Substitutions in a minibinder against a polysaccharide deacetylase family protein

The target is a polysaccharide deacetylase family protein from Eubacteriales.

Target sequence: MYLTFDCGYENGFTAAILDTLKEKKVPAAFFVTGDFLDAAPDMIKRMTKEGHIVGNHTEHHPDMSAISSLSAFQQELSAVEASYAEITGESLPAYYRPPQGKYSPENLKQADELGYATIFWSLAYVDWNQDDQPTREEAFEKLLGRIHPGAVVLLHSTSEANASYLGELLDQWKALGYRFGTLDELTGQDLSSDDPKADPGGHDDV

Starting binder sequence: RIRIYGVVLRIYDDPDDPDYLNVLVHAEDEDGFSFQVMIRVRRSGPDVQDLEVGDEILFDPDEEVADIVIV

Modelled complex:
Amino acid sequence: MYLTFDCGYENGFTAAILDTLKEKKVPAAFFVTGDFLDAAPDMIKRMTKEGHIVGNHTEHHPDMSAISSLSAFQQELSAVEASYAEITGESLPAYYRPPQGKYSPENLKQADELGYATIFWSLAYVDWNQDDQPTREEAFEKLLGRIHPGAVVLLHSTSEANASYLGELLDQWKALGYRFGTLDELTGQDLSSDDPKADPGGHDDV
Amino acid sequence: RIRIYGVVLRIYDDPDDPDYLNVLVHAEDEDGFSFQVMIRVRRSGPDVQDLEVGDEILFDPDEEVADIVIV
Repeated sequence: MYLTFDCGYENGFTAAILDTLKEKKVPAAFFVTGDFLDAAPDMIKRMTKEGHIVGNHTEHHPDMSAISSLSAFQQELSAVEASYAEITGESLPAYYRPPQGKYSPENLKQADELGYATIFWSLAYVDWNQDDQPTREEAFEKLLGRIHPGAVVLLHSTSEANASYLGELLDQWKALGYRFGTLDELTGQDLSSDDPKADPGGHDDV
Repeated sequence: RIRIYGVVLRIYDDPDDPDYLNVLVHAEDEDGFSFQVMIRVRRSGPDVQDLEVGDEILFDPDEEVADIVIV
């Protein structure tokens, strides 16, 4: 399975999510907007240093299917690339998730021409409504009941509910026999700019 | 076998065998649930030489090497 988060803005739950992922040794991908990059540069540094993939969720979170020109499409992605490089000194991994999952056939070609793999999801639940967060029981019914081999799971980093029970959720997915893969494994490609799994010293003493 | 609809997201050369392509597809199952899958196709297969990113295809997601039809 592949765990992913959409990060539209920072509201104080990202650090707890990262702490849980570090404790459980689970890699994830984080699709970030311009607003998230501006508000939470320290979270971006943590994601990168702690071996997560940071992906492109556009600068302004627009309906990308309404964008017809390659130049306008590229501008939304390149703004995020520039901000990530300024924060980390590294190139943004070439993973793109369209806002609201909205795309055109032209958008898929534009993303491909720019070197991006477009990433959707196969399992999500309503966790984005700040006024109506799911209960633990509601979340586990959906997230455990609908998990499947090769699932791309979409969660929101803004969900207090997700932050509160992520550790138990990861434990129960592991108990079901699931392994957490990276997006580089899903695509069979190294689209990460600085391979976070690279062993910088090697293992000469094995 | 049941064929399903998907849209082509990217096309990769198979790193181990030049006779094959690996195709990243965004698809829906029979129940209408979306998923992403990497499928393997023969480079010489029908419609494969005309295959482009953004094409809608019919394929069987359970085949190790898929035969595809561009829709």

Every structure and binding outcome here is a computed prediction, and none comes from an experiment.

Does giving the binder glutamate in place of Val7 and tryptophan in place of Tyr12 sacrifice binding strength? Yes, predicted strength falls, and the starting design remains the incumbent, the best so far. Both positions lie in the first strand, but neither design can be placed reliably on the target, so contacts offer no explanation.

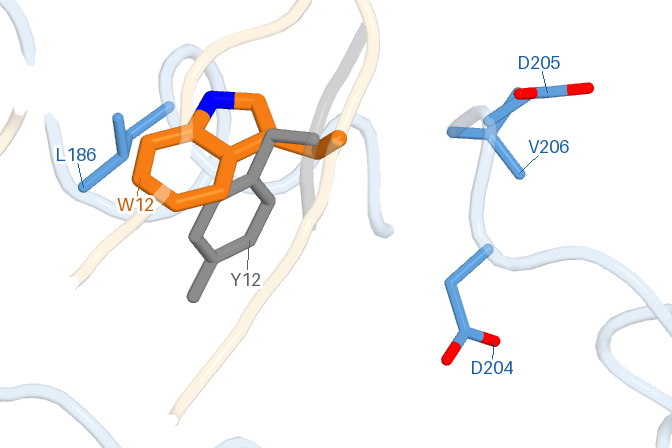
Tryptophan (orange) in place of Tyr12 (gray), with the old binder laid onto the new pose near target Leu186, Asp204, Asp205 and Val206 (blue). The close-ups each come from a single predicted structure, whose polar contacts are dashed; the discussion ignores those that don't recur across predictions.

Does the variant with glutamate in place of Leu9 and arginine in place of Met38 lose affinity? Yes, predicted affinity is lost. Hydrophobic side chains in the first and third strands become charged, which may hinder their burial, though the binder's placement remains uncertain.

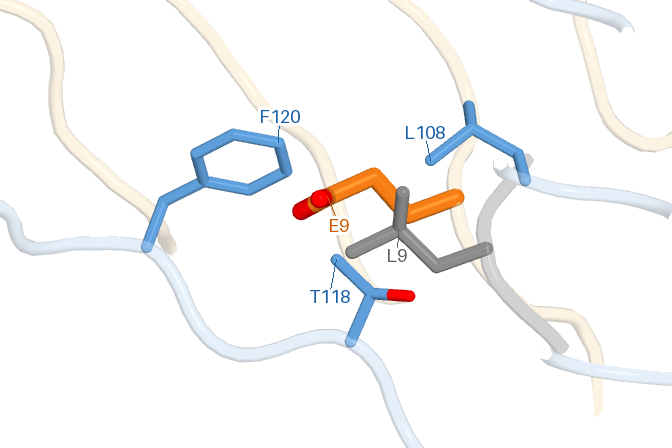
Glutamate in place of Leu9, with target Leu108, Thr118 and Phe120.

Is the variant with asparagine in place of His26 and alanine in place of Gly54 a stronger binder than the incumbent? Yes, it is predicted to be far stronger, and it becomes the incumbent. A definite binding mode appears, with second-strand Asn26 against target Phe120 and fourth-strand Ala54 against the target helix at Pro105, Leu108 and Lys109. Alanine's methyl plausibly supplies packing that glycine cannot, but either substitution could be responsible.

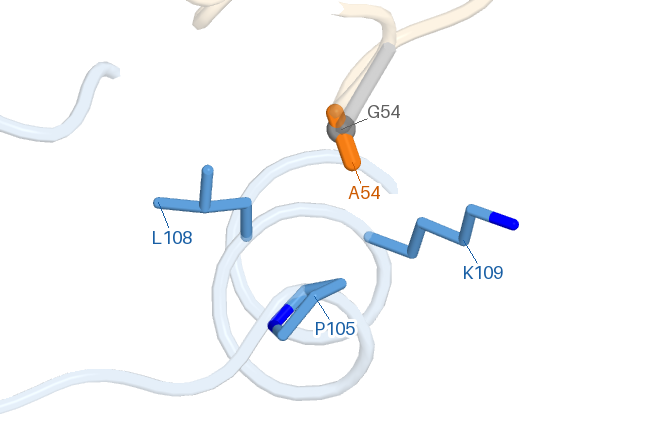
Alanine in place of Gly54, with target Pro105, Leu108 and Lys109.

Would you expect methionine in place of Val53 to destabilise the complex? Yes, the modelled complex is greatly destabilised, so valine stays. From a binder loop, Val53 rests against target Leu108, Lys109 and Asp112; with methionine, the binder has no reliable placement. A compact, branched side chain may fit this helix better than a long, flexible one.

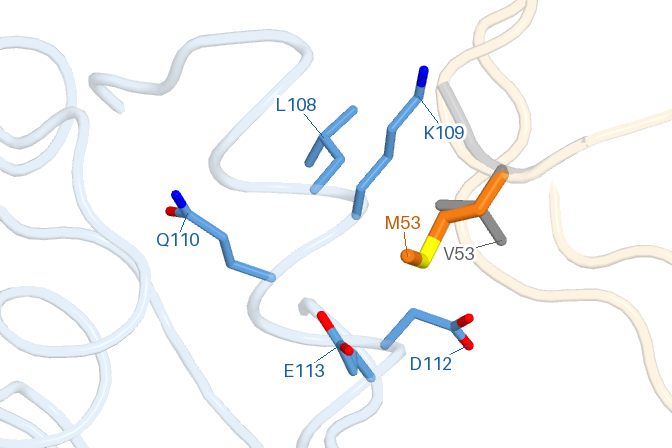
Methionine in place of Val53, laid onto the earlier design's pose near target Leu108, Lys109 and Asp112.

Should you expect glycine in place of Val7 and methionine in place of Arg10 to leave binding intact, or change it? Predicted binding changes greatly for the worse, and the binding mode becomes uncertain. In the incumbent, Val7 only grazes target Tyr103 and Leu108. First-strand Arg10 forms a salt bridge with target Asp112, hydrogen-bonds to the backbones of Asp112 and Tyr116, and lies along Gly115 to Ala117. Methionine cannot reproduce those polar interactions, though glycine could also loosen the strand.

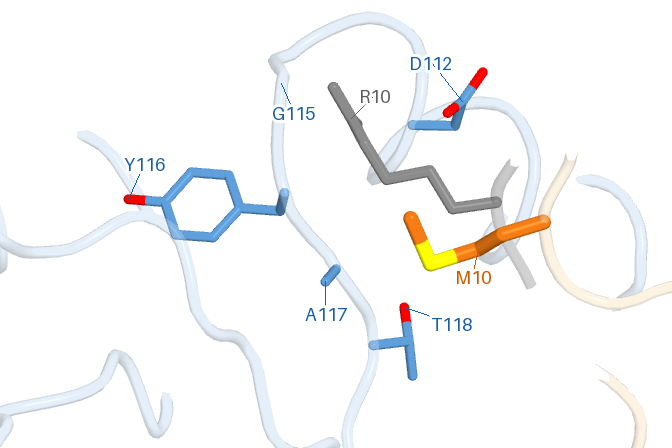
Methionine in place of Arg10, laid onto the earlier design's pose near target Asp112, Gly115, Tyr116 and Ala117.

Does phenylalanine in place of Asn26 sacrifice binding strength? No, predicted strength improves, and this variant becomes the incumbent. Both side chains meet target Phe120, but an aromatic ring is probably a better partner for it than a polar amide. Elsewhere, binder Val7 settles against target Leu108, while binder Gln36 loses its packing against target Ile119.

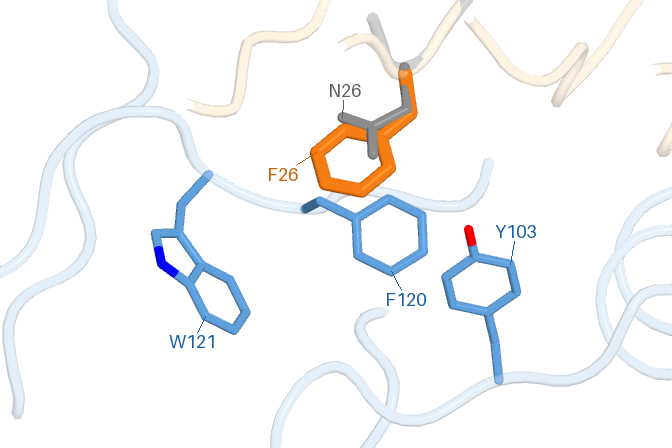
Phenylalanine in place of Asn26, with target Tyr103, Phe120 and Trp121.

Does the variant with histidine in place of Arg10 lose affinity? Yes, predicted affinity drops sharply, so arginine stays. Histidine touches target Asp112 and Ala117 and hydrogen-bonds to Asp112 and the backbones of Tyr116 and Thr118, but the salt bridge and the Gly115 contact disappear. This lone substitution suggests that hydrogen bonds cannot replace arginine's charge and reach.

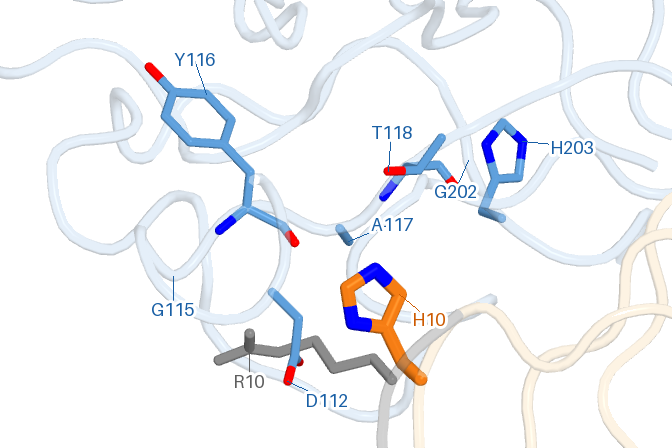
Histidine in place of Arg10, with target Asp112, Tyr116, Ala117 and Thr118.

Is the variant with histidine in place of Tyr12 and glutamine in place of Val53 a stronger binder than the incumbent? No, it is predicted to be far weaker and cannot be positioned reliably. In the incumbent, Tyr12 touches target Gly202 and Val53 meets the target helix. Polar glutamine may suit that helix patch poorly, but the two effects are not separated.

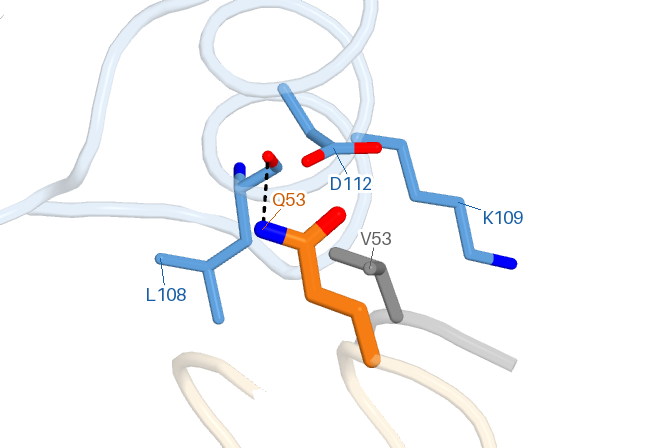
Glutamine in place of Val53, with target Leu108, Lys109 and Asp112.

Would you expect histidine in place of Tyr12 and aspartate in place of Arg43 to destabilise the complex? Yes, the modelled complex is less stable, and the incumbent stands. Position 12 trades its contact with target Gly202 for a hydrogen bond to the backbone of target Thr187, while loop position 43 has no lasting contact either way. Binder Arg10 loses its hydrogen bond to the target's Asp112 backbone and its contact with Gly115. This milder loss suggests that Gln53 contributes to the previous variant's larger one.

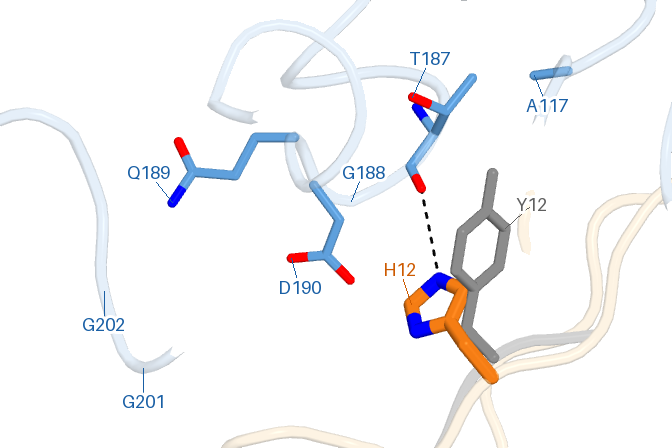
Histidine in place of Tyr12, with target Thr187, Gly201 and Gly202.

Should you expect aspartate in place of Arg10 and alanine in place of Val53 to leave binding intact, or change it? Computed binding becomes much worse, with no dependable binding mode. Aspartate would bring a negative charge toward target Asp112, and alanine would offer the helix less surface than valine does. Either could account for the loss.

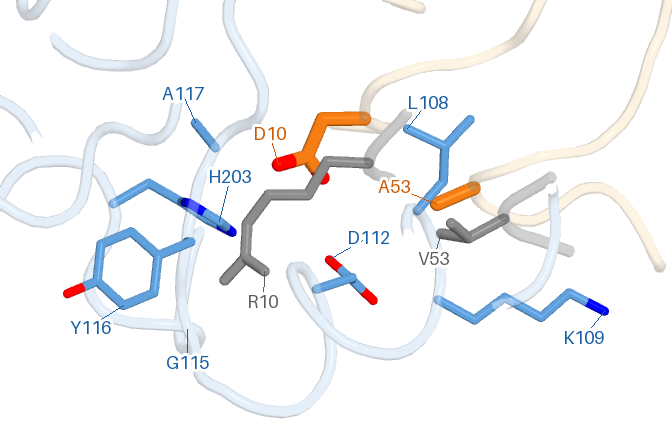
Aspartate in place of Arg10 and alanine in place of Val53, with target Leu108, Lys109, Asp112 and Tyr116.

Do asparagine in place of Tyr12 and tryptophan in place of Val53 sacrifice binding strength? Yes, predicted strength falls, and neither is kept. Trp53 retains valine's helix partners, and Asn12 leaves target Gly202; both hydrogen-bond to target Asp112, as does the backbone of binder Ile11. Binder Phe33 also reaches target His148, and Arg10 gains packing against Asp112. However, Val7 loses target Leu108, and Arg10 again loses its backbone hydrogen bond and Gly115 contact. The new contacts apparently fail to repay those disturbed.

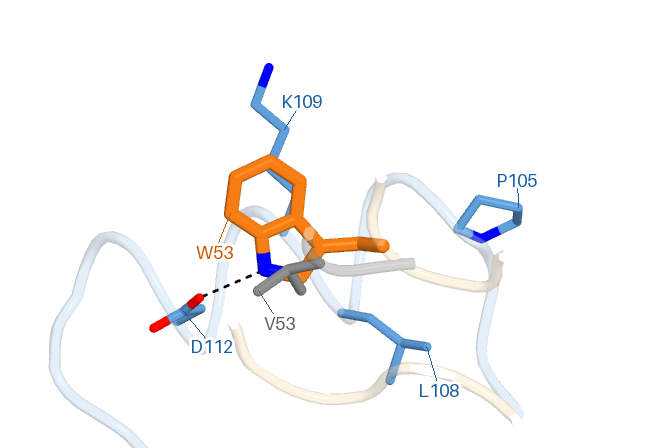
Tryptophan in place of Val53, with target Pro105, Leu108, Lys109 and Asp112.

Does the variant with glutamate in place of Arg10 and lysine in place of Arg43 lose affinity? Yes, its predicted affinity is below the incumbent's. Glu10 lies against target Asp112 and Ala117, putting two negative charges where a salt bridge was. Position 43 still makes no persistent contact, so the charge reversal is the likelier cause.

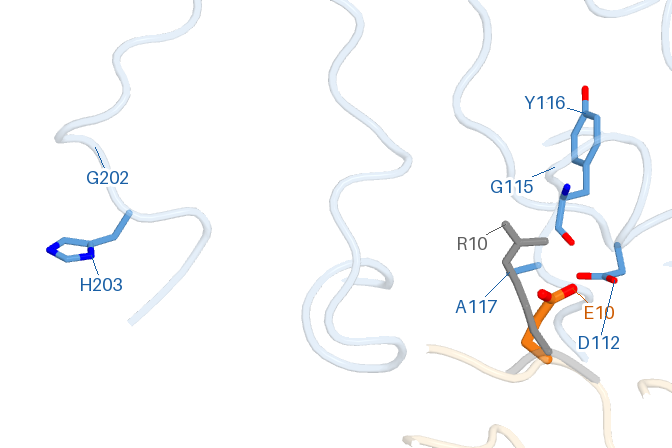
Glutamate in place of Arg10, with target Asp112, Gly115, Tyr116 and Ala117.

Is the variant with leucine in place of Gly45 a stronger binder than the incumbent? No, it is predicted to be about equivalent, so glycine stays. Neither residue engages the target steadily from this loop. Binder Val7 loses its packing against target Leu108, at little apparent cost.

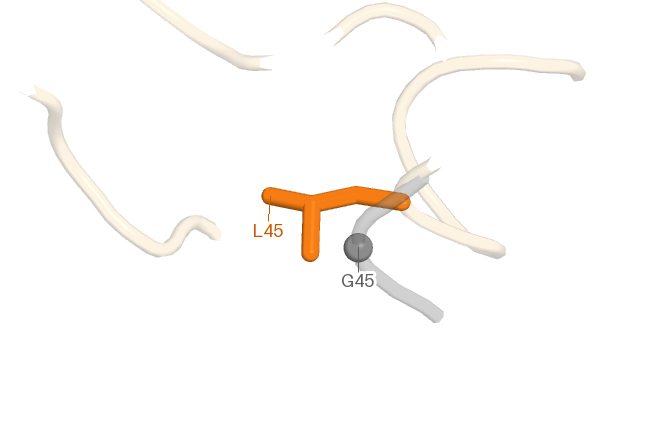
Leucine in place of Gly45, with no target residue near enough to draw.

Would you expect arginine in place of Leu9 and asparagine in place of Asp13 to destabilise the complex? Yes, the modelled complex is greatly destabilised and its arrangement becomes uncertain. In the incumbent's first strand, Leu9 nestles against target Leu108 and Phe120, and Asp13 touches target Gly201. A charge probably suits that hydrophobic patch poorly, consistent with the earlier Glu9 variant, although neither variant isolates position 9.

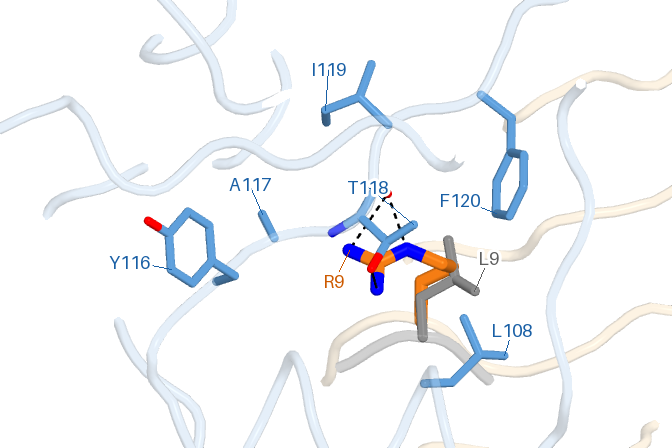
Arginine in place of Leu9, with target Leu108, Thr118 and Phe120.

Should you expect asparagine in place of Ser34 and proline in place of Ala66 to leave binding intact, or change it? Predicted binding changes for the better, and both are kept. Third-strand Asn34 brushes target Trp121 and Ser122, as serine does, and now His148 too. Loop position 66 has no stable target contact before or after, while binder Leu24 gains one with target Thr187. Proline might stiffen its loop, but these small changes do not clearly explain the gain or assign it to either substitution.

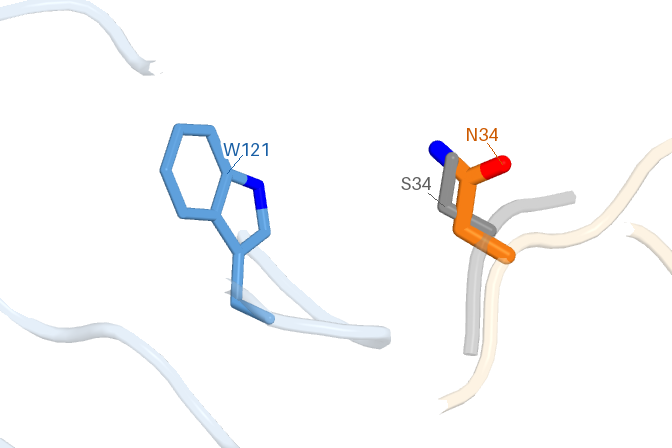
Asparagine in place of Ser34, with target Trp121.

This last variant is the best overall. It differs from the start by Phe26, Asn34, Ala54 and Pro66, and is predicted to bind far better, through a confidently modelled interface.

Final binder sequence: RIRIYGVVLRIYDDPDDPDYLNVLVFAEDEDGFNFQVMIRVRRSGPDVQDLEVADEILFDPDEEVPDIVIV

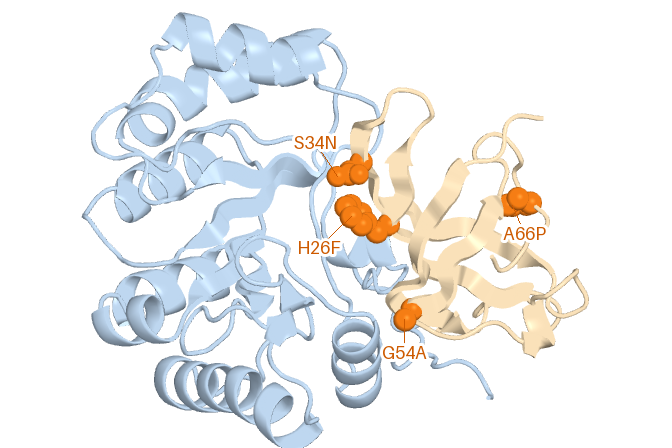
The final complex, with the target pale blue, the binder pale orange and the side chains that differ from the start as orange spheres.

The predictions favor a binder that covers target Leu108 and Phe120 with nonpolar side chains: leucine at 9 touching both, phenylalanine at 26 against Phe120, and compact valine and alanine at 53 and 54 against the helix. They also favor arginine at 10, pairing with target Asp112. Binder Gln36 adds hydrogen bonds to the backbones of target Thr118 and Phe120, and binder Leu24 and Met38 rest against target Thr187, though none of these three is tested alone. The predictions argue against neutral or acidic residues at 10, charge at 9, and replacing Val53, even with a larger hydrophobic side chain.